The target is a DUF1330 domain-containing protein from a Burkholderiaceae bacterium: MPAYLVGTIRITDDSRWQQYVKRVGATFTAQGGKVLFRAVSAAQLNGQAHGDRIVVAEFADLQALKRWHDSAEYQELIALREAGADVVLTAYET

The starting design is a 90-residue minibinder: MARRRLSRRELVRLFERMLERVERRLRREFGPGVLGSRKGRAYLEADAFEEVYEEQRRLGVALPSSAELYRISVELERARLRAYRRAARR

The binder's second and third helices lie against a largely helical surface of the target. There, Ala79, Leu80 and Ala83 form a nonpolar patch surrounded by polar residues, including Asp13, Arg16, Glu76, Glu82 and Asp86. Every structure and outcome here is computed, and nothing has been measured. All substitutions are in the binder, and each trial is compared with the current lead, initially the starting design.

## Trial 1: Position 39

Q: Lys39 forms a salt bridge with the target's Asp86, touches Ala83, and hydrogen-bonds to Thr12 and the backbone of Glu82 and Ala85. What does Lys39 to Tyr do?

A: It is predicted to impair binding severely, leaving no reliable pose. Tyrosine probably cannot replace a charged amine that serves several oxygens at once.

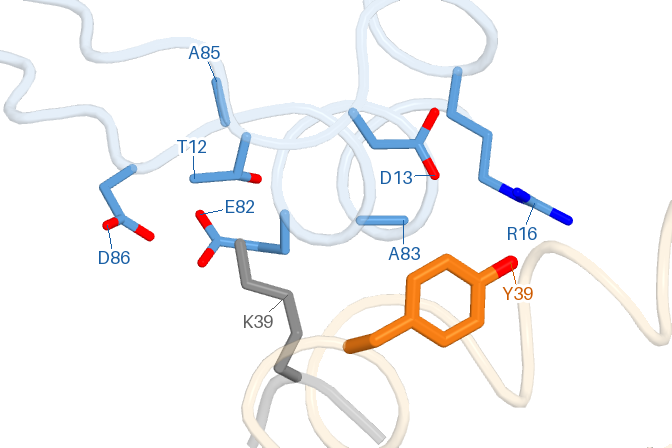
Lys39 to Tyr, overlaid on the earlier pose near Thr12, Glu82 and Asp86, with the old side chain gray, the new one orange and target residues blue. These views use one predicted model apiece and draw its polar contacts as dashes; the description keeps to bonds found in a majority of the models.

## Trial 2: Position 45

Q: Glu45 rests against the target's Ala79. How does Glu45 to Met fare?

A: The calculation favors it, and it becomes the current lead. Methionine only grazes Ala79, so the benefit may come from removing a negative charge near an acidic surface.

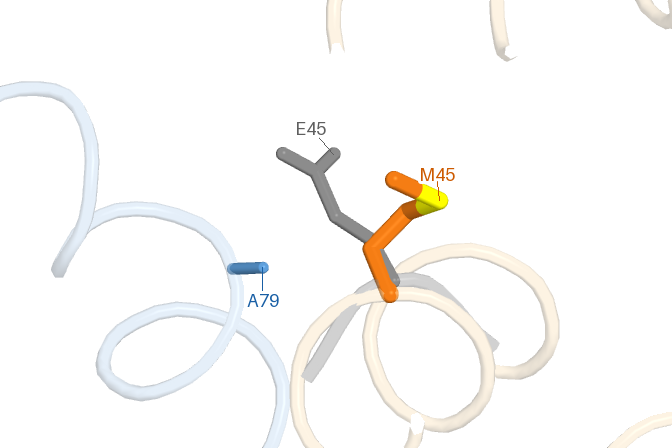
Glu45 to Met beside the target's Ala79.

## Trial 3: Positions 42, 45, 53 and 67

Q: Ala42 sits against the target's Glu82 and Ala83, Tyr53 hydrogen-bonds to Glu76, and Met45 and Ala67 brush Ala79 and Ala72, respectively. What follows from Ala42 to Glu, Met45 to Phe, Tyr53 to Arg and Ala67 to Met?

A: The set is strongly disfavored by the calculation. No convincing complex emerges. Glu42 could be repelled by the target's Glu82, though its effect is not isolated.

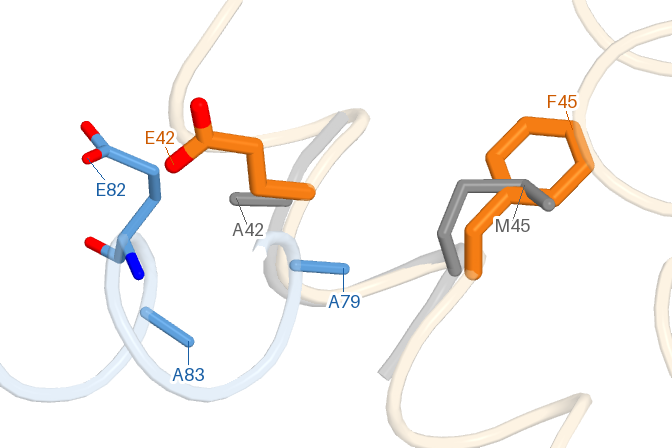
Ala42 to Glu and Met45 to Phe on the earlier pose, near the target's Ala79, Glu82 and Ala83.

## Trial 4: Positions 42, 47, 66 and 70

Q: Asp47 pairs with the target's Arg16, Ser66 and Tyr70 hydrogen-bond to Glu76 and Gln75 respectively, and Ala42 meets Ala83. What about Ala42 to Ile, Asp47 to Gln, Ser66 to Lys and Tyr70 to Thr?

A: These are expected to hurt badly, and the pose becomes uncertain. Losing a salt bridge and an aromatic contact while crowding position 42 could all contribute.

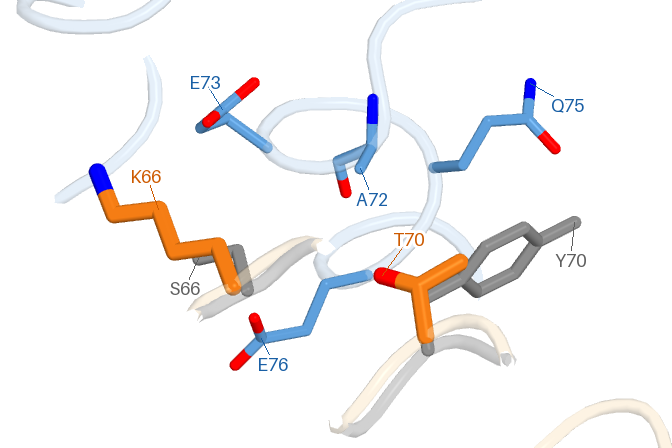
Ser66 to Lys and Tyr70 to Thr on the earlier pose, near the target's Glu73, Gln75 and Glu76.

## Trial 5: Position 38

Q: Arg38 has no steady target contact at this stage. Does Arg38 to Lys matter?

A: Predicted binding is essentially unchanged, and the current lead stays. Lys38 keeps the charge and also finds no partner, although neighboring Lys39 gains contact with the target's Ala83.

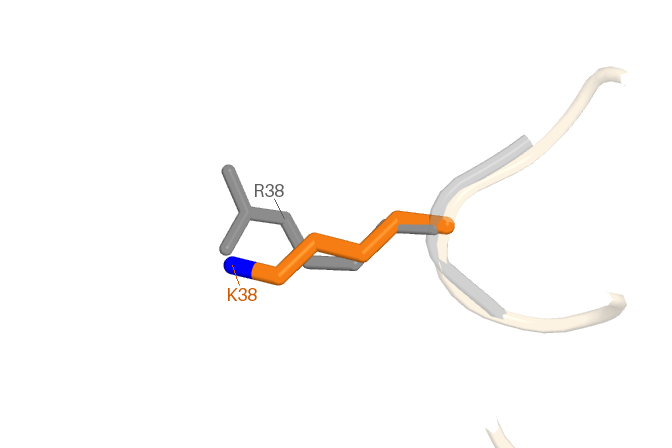
Arg38 to Lys, with no target residue close enough to draw.

## Trial 6: Positions 49, 66, 71 and 80

Q: Phe49 leans on the target's Glu76, while Ser66 hydrogen-bonds to it and touches Glu73. The binder's Arg71 and Arg80 make no lasting target contact. What comes of Phe49 to Tyr, Ser66 to His, Arg71 to Ser and Arg80 to Phe?

A: Together they are predicted to improve binding, and all four enter the current lead. Tyr49 stays against Glu76. His66 keeps the hydrogen bond and lies across the target's Ala72, Glu73 and Glu76, while Ser71 and Phe80 remain off the interface. No single substitution can be credited.

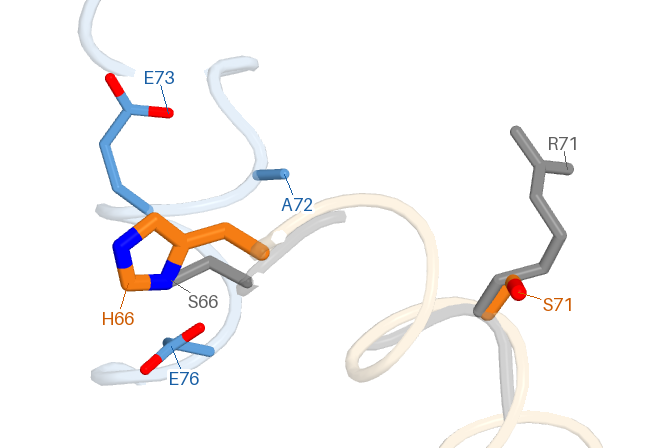
Ser66 to His and Arg71 to Ser, with the target's Ala72, Glu73 and Glu76.

## Trial 7: Positions 42, 43, 66 and 70

Q: Tyr43 hydrogen-bonds to the target's Asp13 and covers Arg16 and Ala83. Ala42 adjoins Glu82, and His66 and Tyr70 both reach Glu76. How do Ala42 to Gln, Tyr43 to Gly, His66 to Glu and Tyr70 to Pro fare?

A: The calculation heavily disfavors them and yields no dependable pose. Glycine and proline remove aromatic contacts and tend to destabilize helices, and Glu66 would face the target's glutamates.

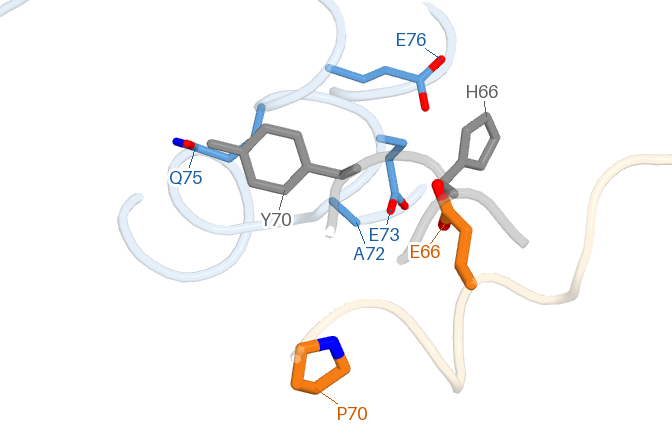
His66 to Glu and Tyr70 to Pro on the earlier pose, near the target's Glu73, Gln75 and Glu76.

## Trial 8: Position 47

Q: Asp47 forms a salt bridge with the target's Arg16. What happens with Asp47 to Glu?

A: It is expected to hurt. The bridge survives, but the binder's Tyr43 loses contact with Arg16. The longer acid may hold the arginine in a less useful position.

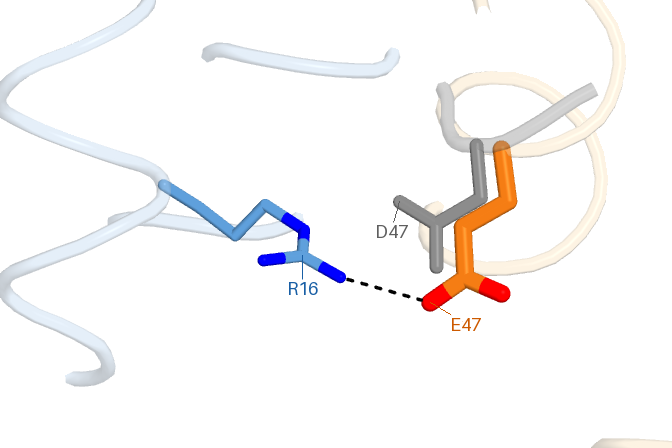
Asp47 to Glu beside the target's Arg16.

## Trial 9: Position 66

Q: His66 spans the target's Ala72, Glu73 and Glu76. What is the effect of His66 to Ser?

A: The calculation is about neutral, so His66 stays. Serine touches only Glu73, which suggests that histidine's extra contacts do not by themselves explain the gain in trial 6.

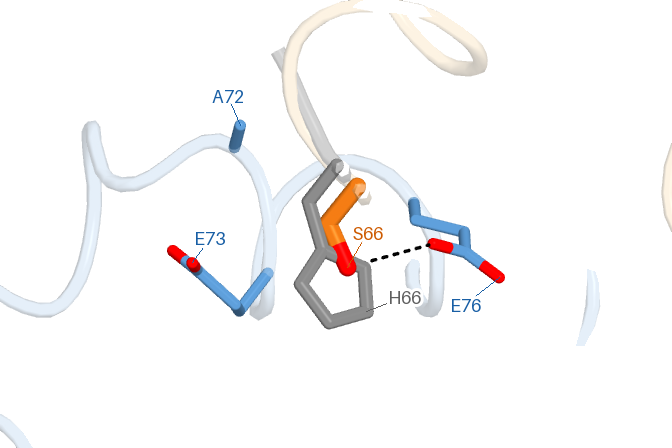
His66 to Ser near the target's Ala72, Glu73 and Glu76.

## Trial 10: Positions 43, 46, 49 and 70

Q: Ala46 nestles against the target's Ala79 and Leu80, and Tyr49 against Glu76. Tyr43 and Tyr70 hydrogen-bond to Asp13 and Gln75, respectively. What do Tyr43 to Phe, Ala46 to Arg, Tyr49 to Leu and Tyr70 to Phe do?

A: They are predicted to impair binding sharply, with no trustworthy pose. The phenylalanines lack hydrogen-bonding hydroxyls, and arginine may not fit the nonpolar patch.

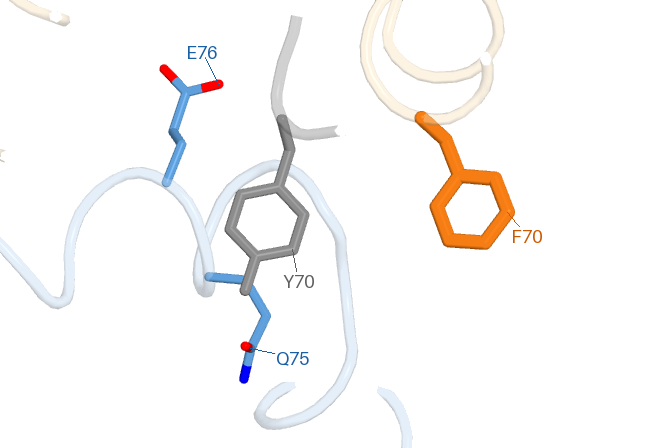
Tyr70 to Phe on the earlier pose, near the target's Gln75 and Glu76.

## Trial 11: Positions 46, 50, 53 and 66

Q: In the current lead, Glu50 pairs with the target's Arg23, Ala46 meets Ala79 and Leu80, and Tyr53 and His66 hydrogen-bond to Glu76. What about Ala46 to Leu, Glu50 to Asp, Tyr53 to Phe and His66 to Thr?

A: This combination is expected to hurt greatly. With the pose unresolved, possible causes include crowding by Leu46, the shorter reach of Asp50 and the missing hydroxyl at 53.

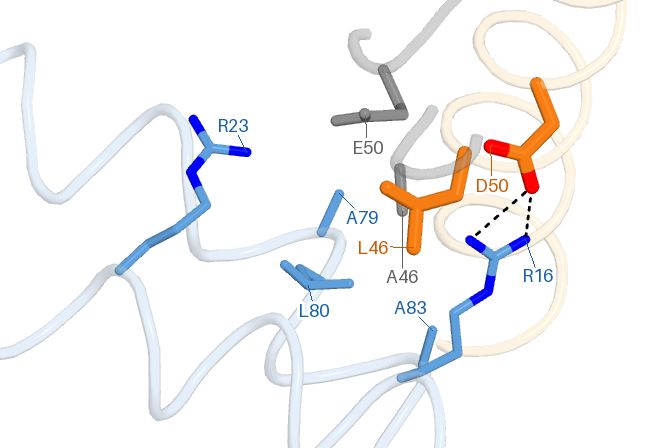
Ala46 to Leu and Glu50 to Asp, with the target's Arg23, Ala79 and Leu80.

## Trial 12: Position 70

Q: Tyr70 hydrogen-bonds to the target's Gln75 and lies against it and Glu76. How does Tyr70 to Thr fare alone?

A: It is strongly disfavored by the calculation. Thr70 makes no steady contact, and the binder's Tyr49 leaves Glu76. Its Arg38, paired with the target's Glu82 in the current lead, loses that bridge and approaches the like-charged target residue Arg10. The ring therefore seems to help position the whole binder.

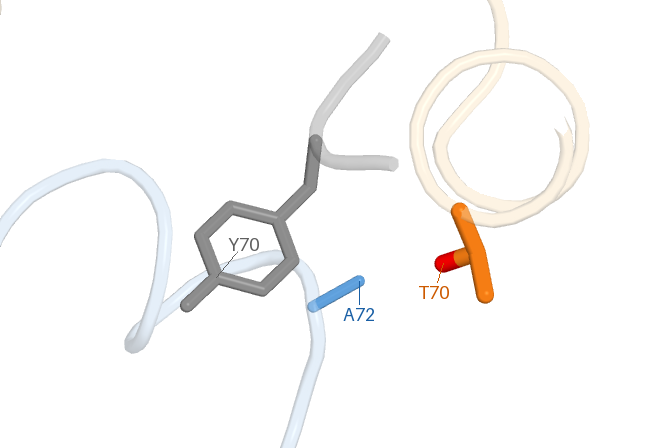
Tyr70 to Thr near the target's Ala72, with the old binder laid onto the new pose.

## Trial 13: Positions 42, 47, 53 and 66

Q: Ala42 touches the target's Glu82 and Ala83, Asp47 pairs with Arg16, and Tyr53 and His66 share Glu76. What results from Ala42 to Phe, Asp47 to Tyr, Tyr53 to Thr and His66 to Tyr?

A: Binding is predicted to be greatly impaired, and no firm placement is found. Bulk at 42 and lost polar contacts at 47 and 53 are plausible causes.

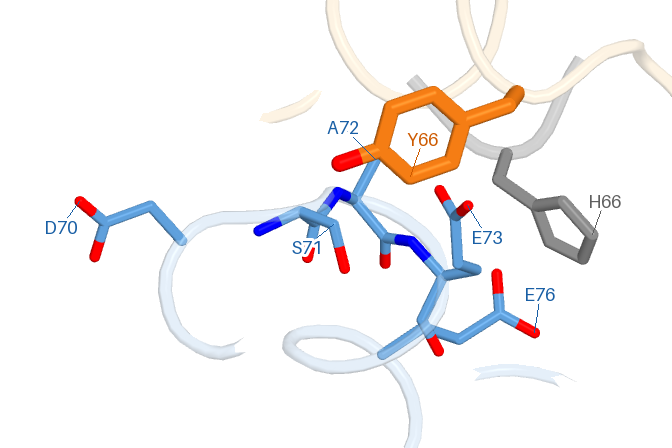
His66 to Tyr on the earlier pose, near the target's Ala72, Glu73 and Glu76.

## Trial 14: Positions 42, 43, 49 and 66

Q: Ala42 and Tyr43 both contact the target's Ala83, while Tyr49 and His66 contact Glu76. How about Ala42 to Leu, Tyr43 to Glu, Tyr49 to Asn and His66 to Trp?

A: The calculation disfavors these by a wide margin, giving no credible pose. Among other possibilities, Glu43 would put a negative charge beside the target's Asp13.

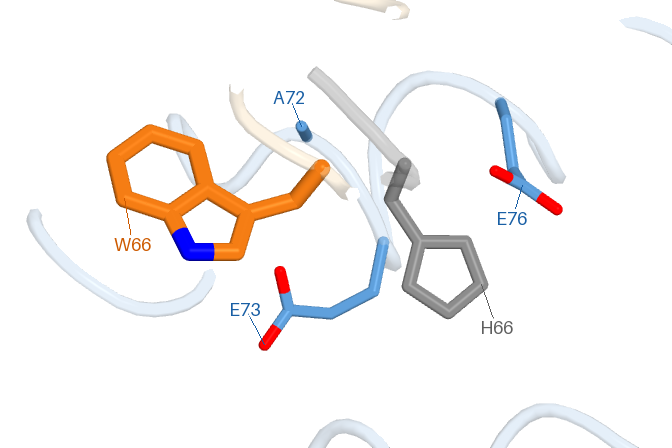
His66 to Trp on the earlier pose, near the target's Ala72, Glu73 and Glu76.

## Trial 15: Position 45

Q: Met45 just brushes the target's Ala79. What does Met45 to Ile change?

A: It is expected to make little difference, and Met45 remains. Isoleucine sits more fully against Ala79, consistent with shedding glutamate's charge mattering more than close packing here.

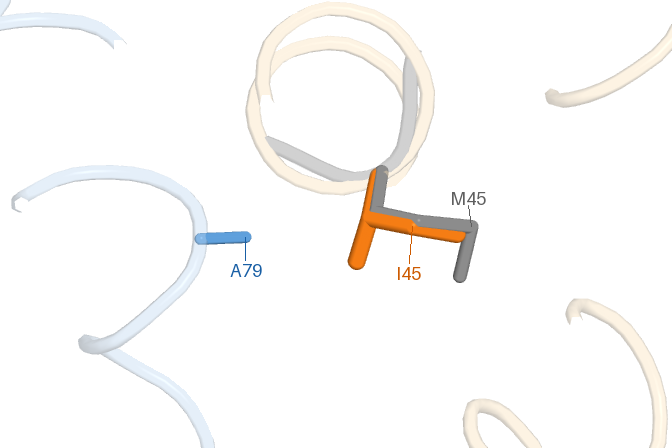
Met45 to Ile beside the target's Ala79.

## Trial 16: Position 42

Q: Ala42 lies against the target's Glu82 and Ala83. What is the outcome of Ala42 to Val?

A: Even this modest enlargement is predicted to impair binding severely, leaving the pose undetermined. There is probably little room beyond a methyl group, which fits the poor showing of every combination that enlarged this residue.

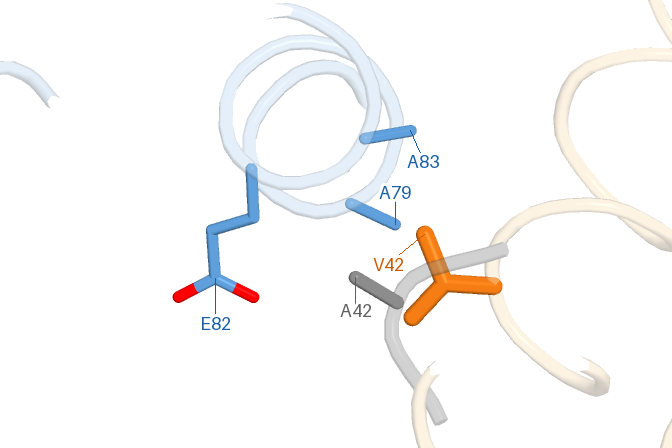
Ala42 to Val on the earlier pose, near the target's Ala79, Glu82 and Ala83.

## Trial 17: Positions 38, 50, 66 and 70

Q: Arg38 and Glu50 pair with the target's Glu82 and Arg23, while His66 and Tyr70 hydrogen-bond to Glu76 and Gln75. What follows from Arg38 to Ala, Glu50 to Ser, His66 to Phe and Tyr70 to Phe?

A: The set is expected to hurt. Those salt bridges and hydrogen bonds disappear, but Phe66 still covers the target's Ala72, Glu73 and Glu76, and Phe70 stays on Gln75. The rings may preserve the placement while the polar losses weaken predicted binding.

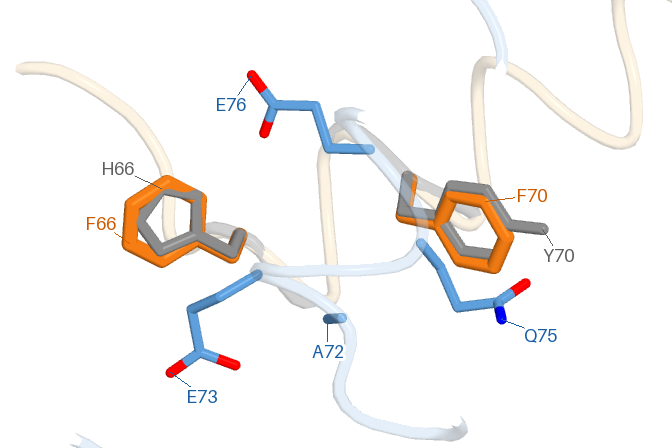
His66 to Phe and Tyr70 to Phe, with the target's Ala72, Glu73, Gln75 and Glu76.

## Trial 18: Positions 38, 39, 50 and 67

Q: Arg38, Lys39 and Glu50 pair with the target's Glu82, Asp86 and Arg23, respectively, and Ala67 skims Ala72. How do Arg38 to Tyr, Lys39 to Thr, Glu50 to Pro and Ala67 to Leu fare?

A: They are heavily disfavored by the calculation, and no clear pose results. Removing these charges and putting proline into a helix could each be responsible.

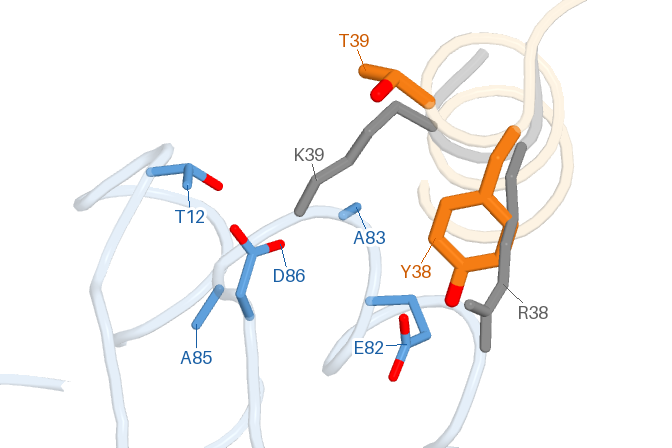
Lys39 to Thr and Arg38 to Tyr on the earlier pose, near the target's Thr12, Glu82 and Asp86.

## What the target wants

The best design comes from trial 6 and carries Met45, Tyr49, His66, Ser71 and Phe80. It is predicted to bind far better than the start, with a confidently modelled interface.

Its sequence is: MARRRLSRRELVRLFERMLERVERRLRREFGPGVLGSRKGRAYLMADAYEEVYEEQRRLGVALPSHAELYSISVELERAFLRAYRRAARR

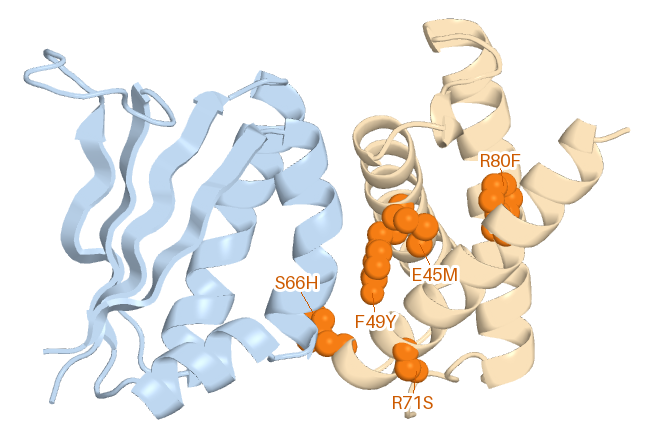
The final complex, with the target pale blue, the binder pale orange and side chains that differ from the start as orange spheres.

The predictions favor small residues against the target's nonpolar patch: alanine at binder position 42 and, on evidence from combinations only, at 46. Around them, they favor Lys39 for the target's Asp86 and nearby oxygens, the short Asp47 for Arg16, and Tyr70 for Gln75.

The binder's Tyr43, Tyr49 and Tyr53 add packing and polar contacts around the target's Asp13 and Glu76, and Arg38 and Glu50 add salt bridges, though their individual worth is unresolved. Position 45 does better with methionine or isoleucine than with glutamate, and 66 accepts histidine or serine.

The calculations argue most clearly against enlarging Ala42, trading Lys39 for an aromatic ring, lengthening Asp47 or removing the ring at 70.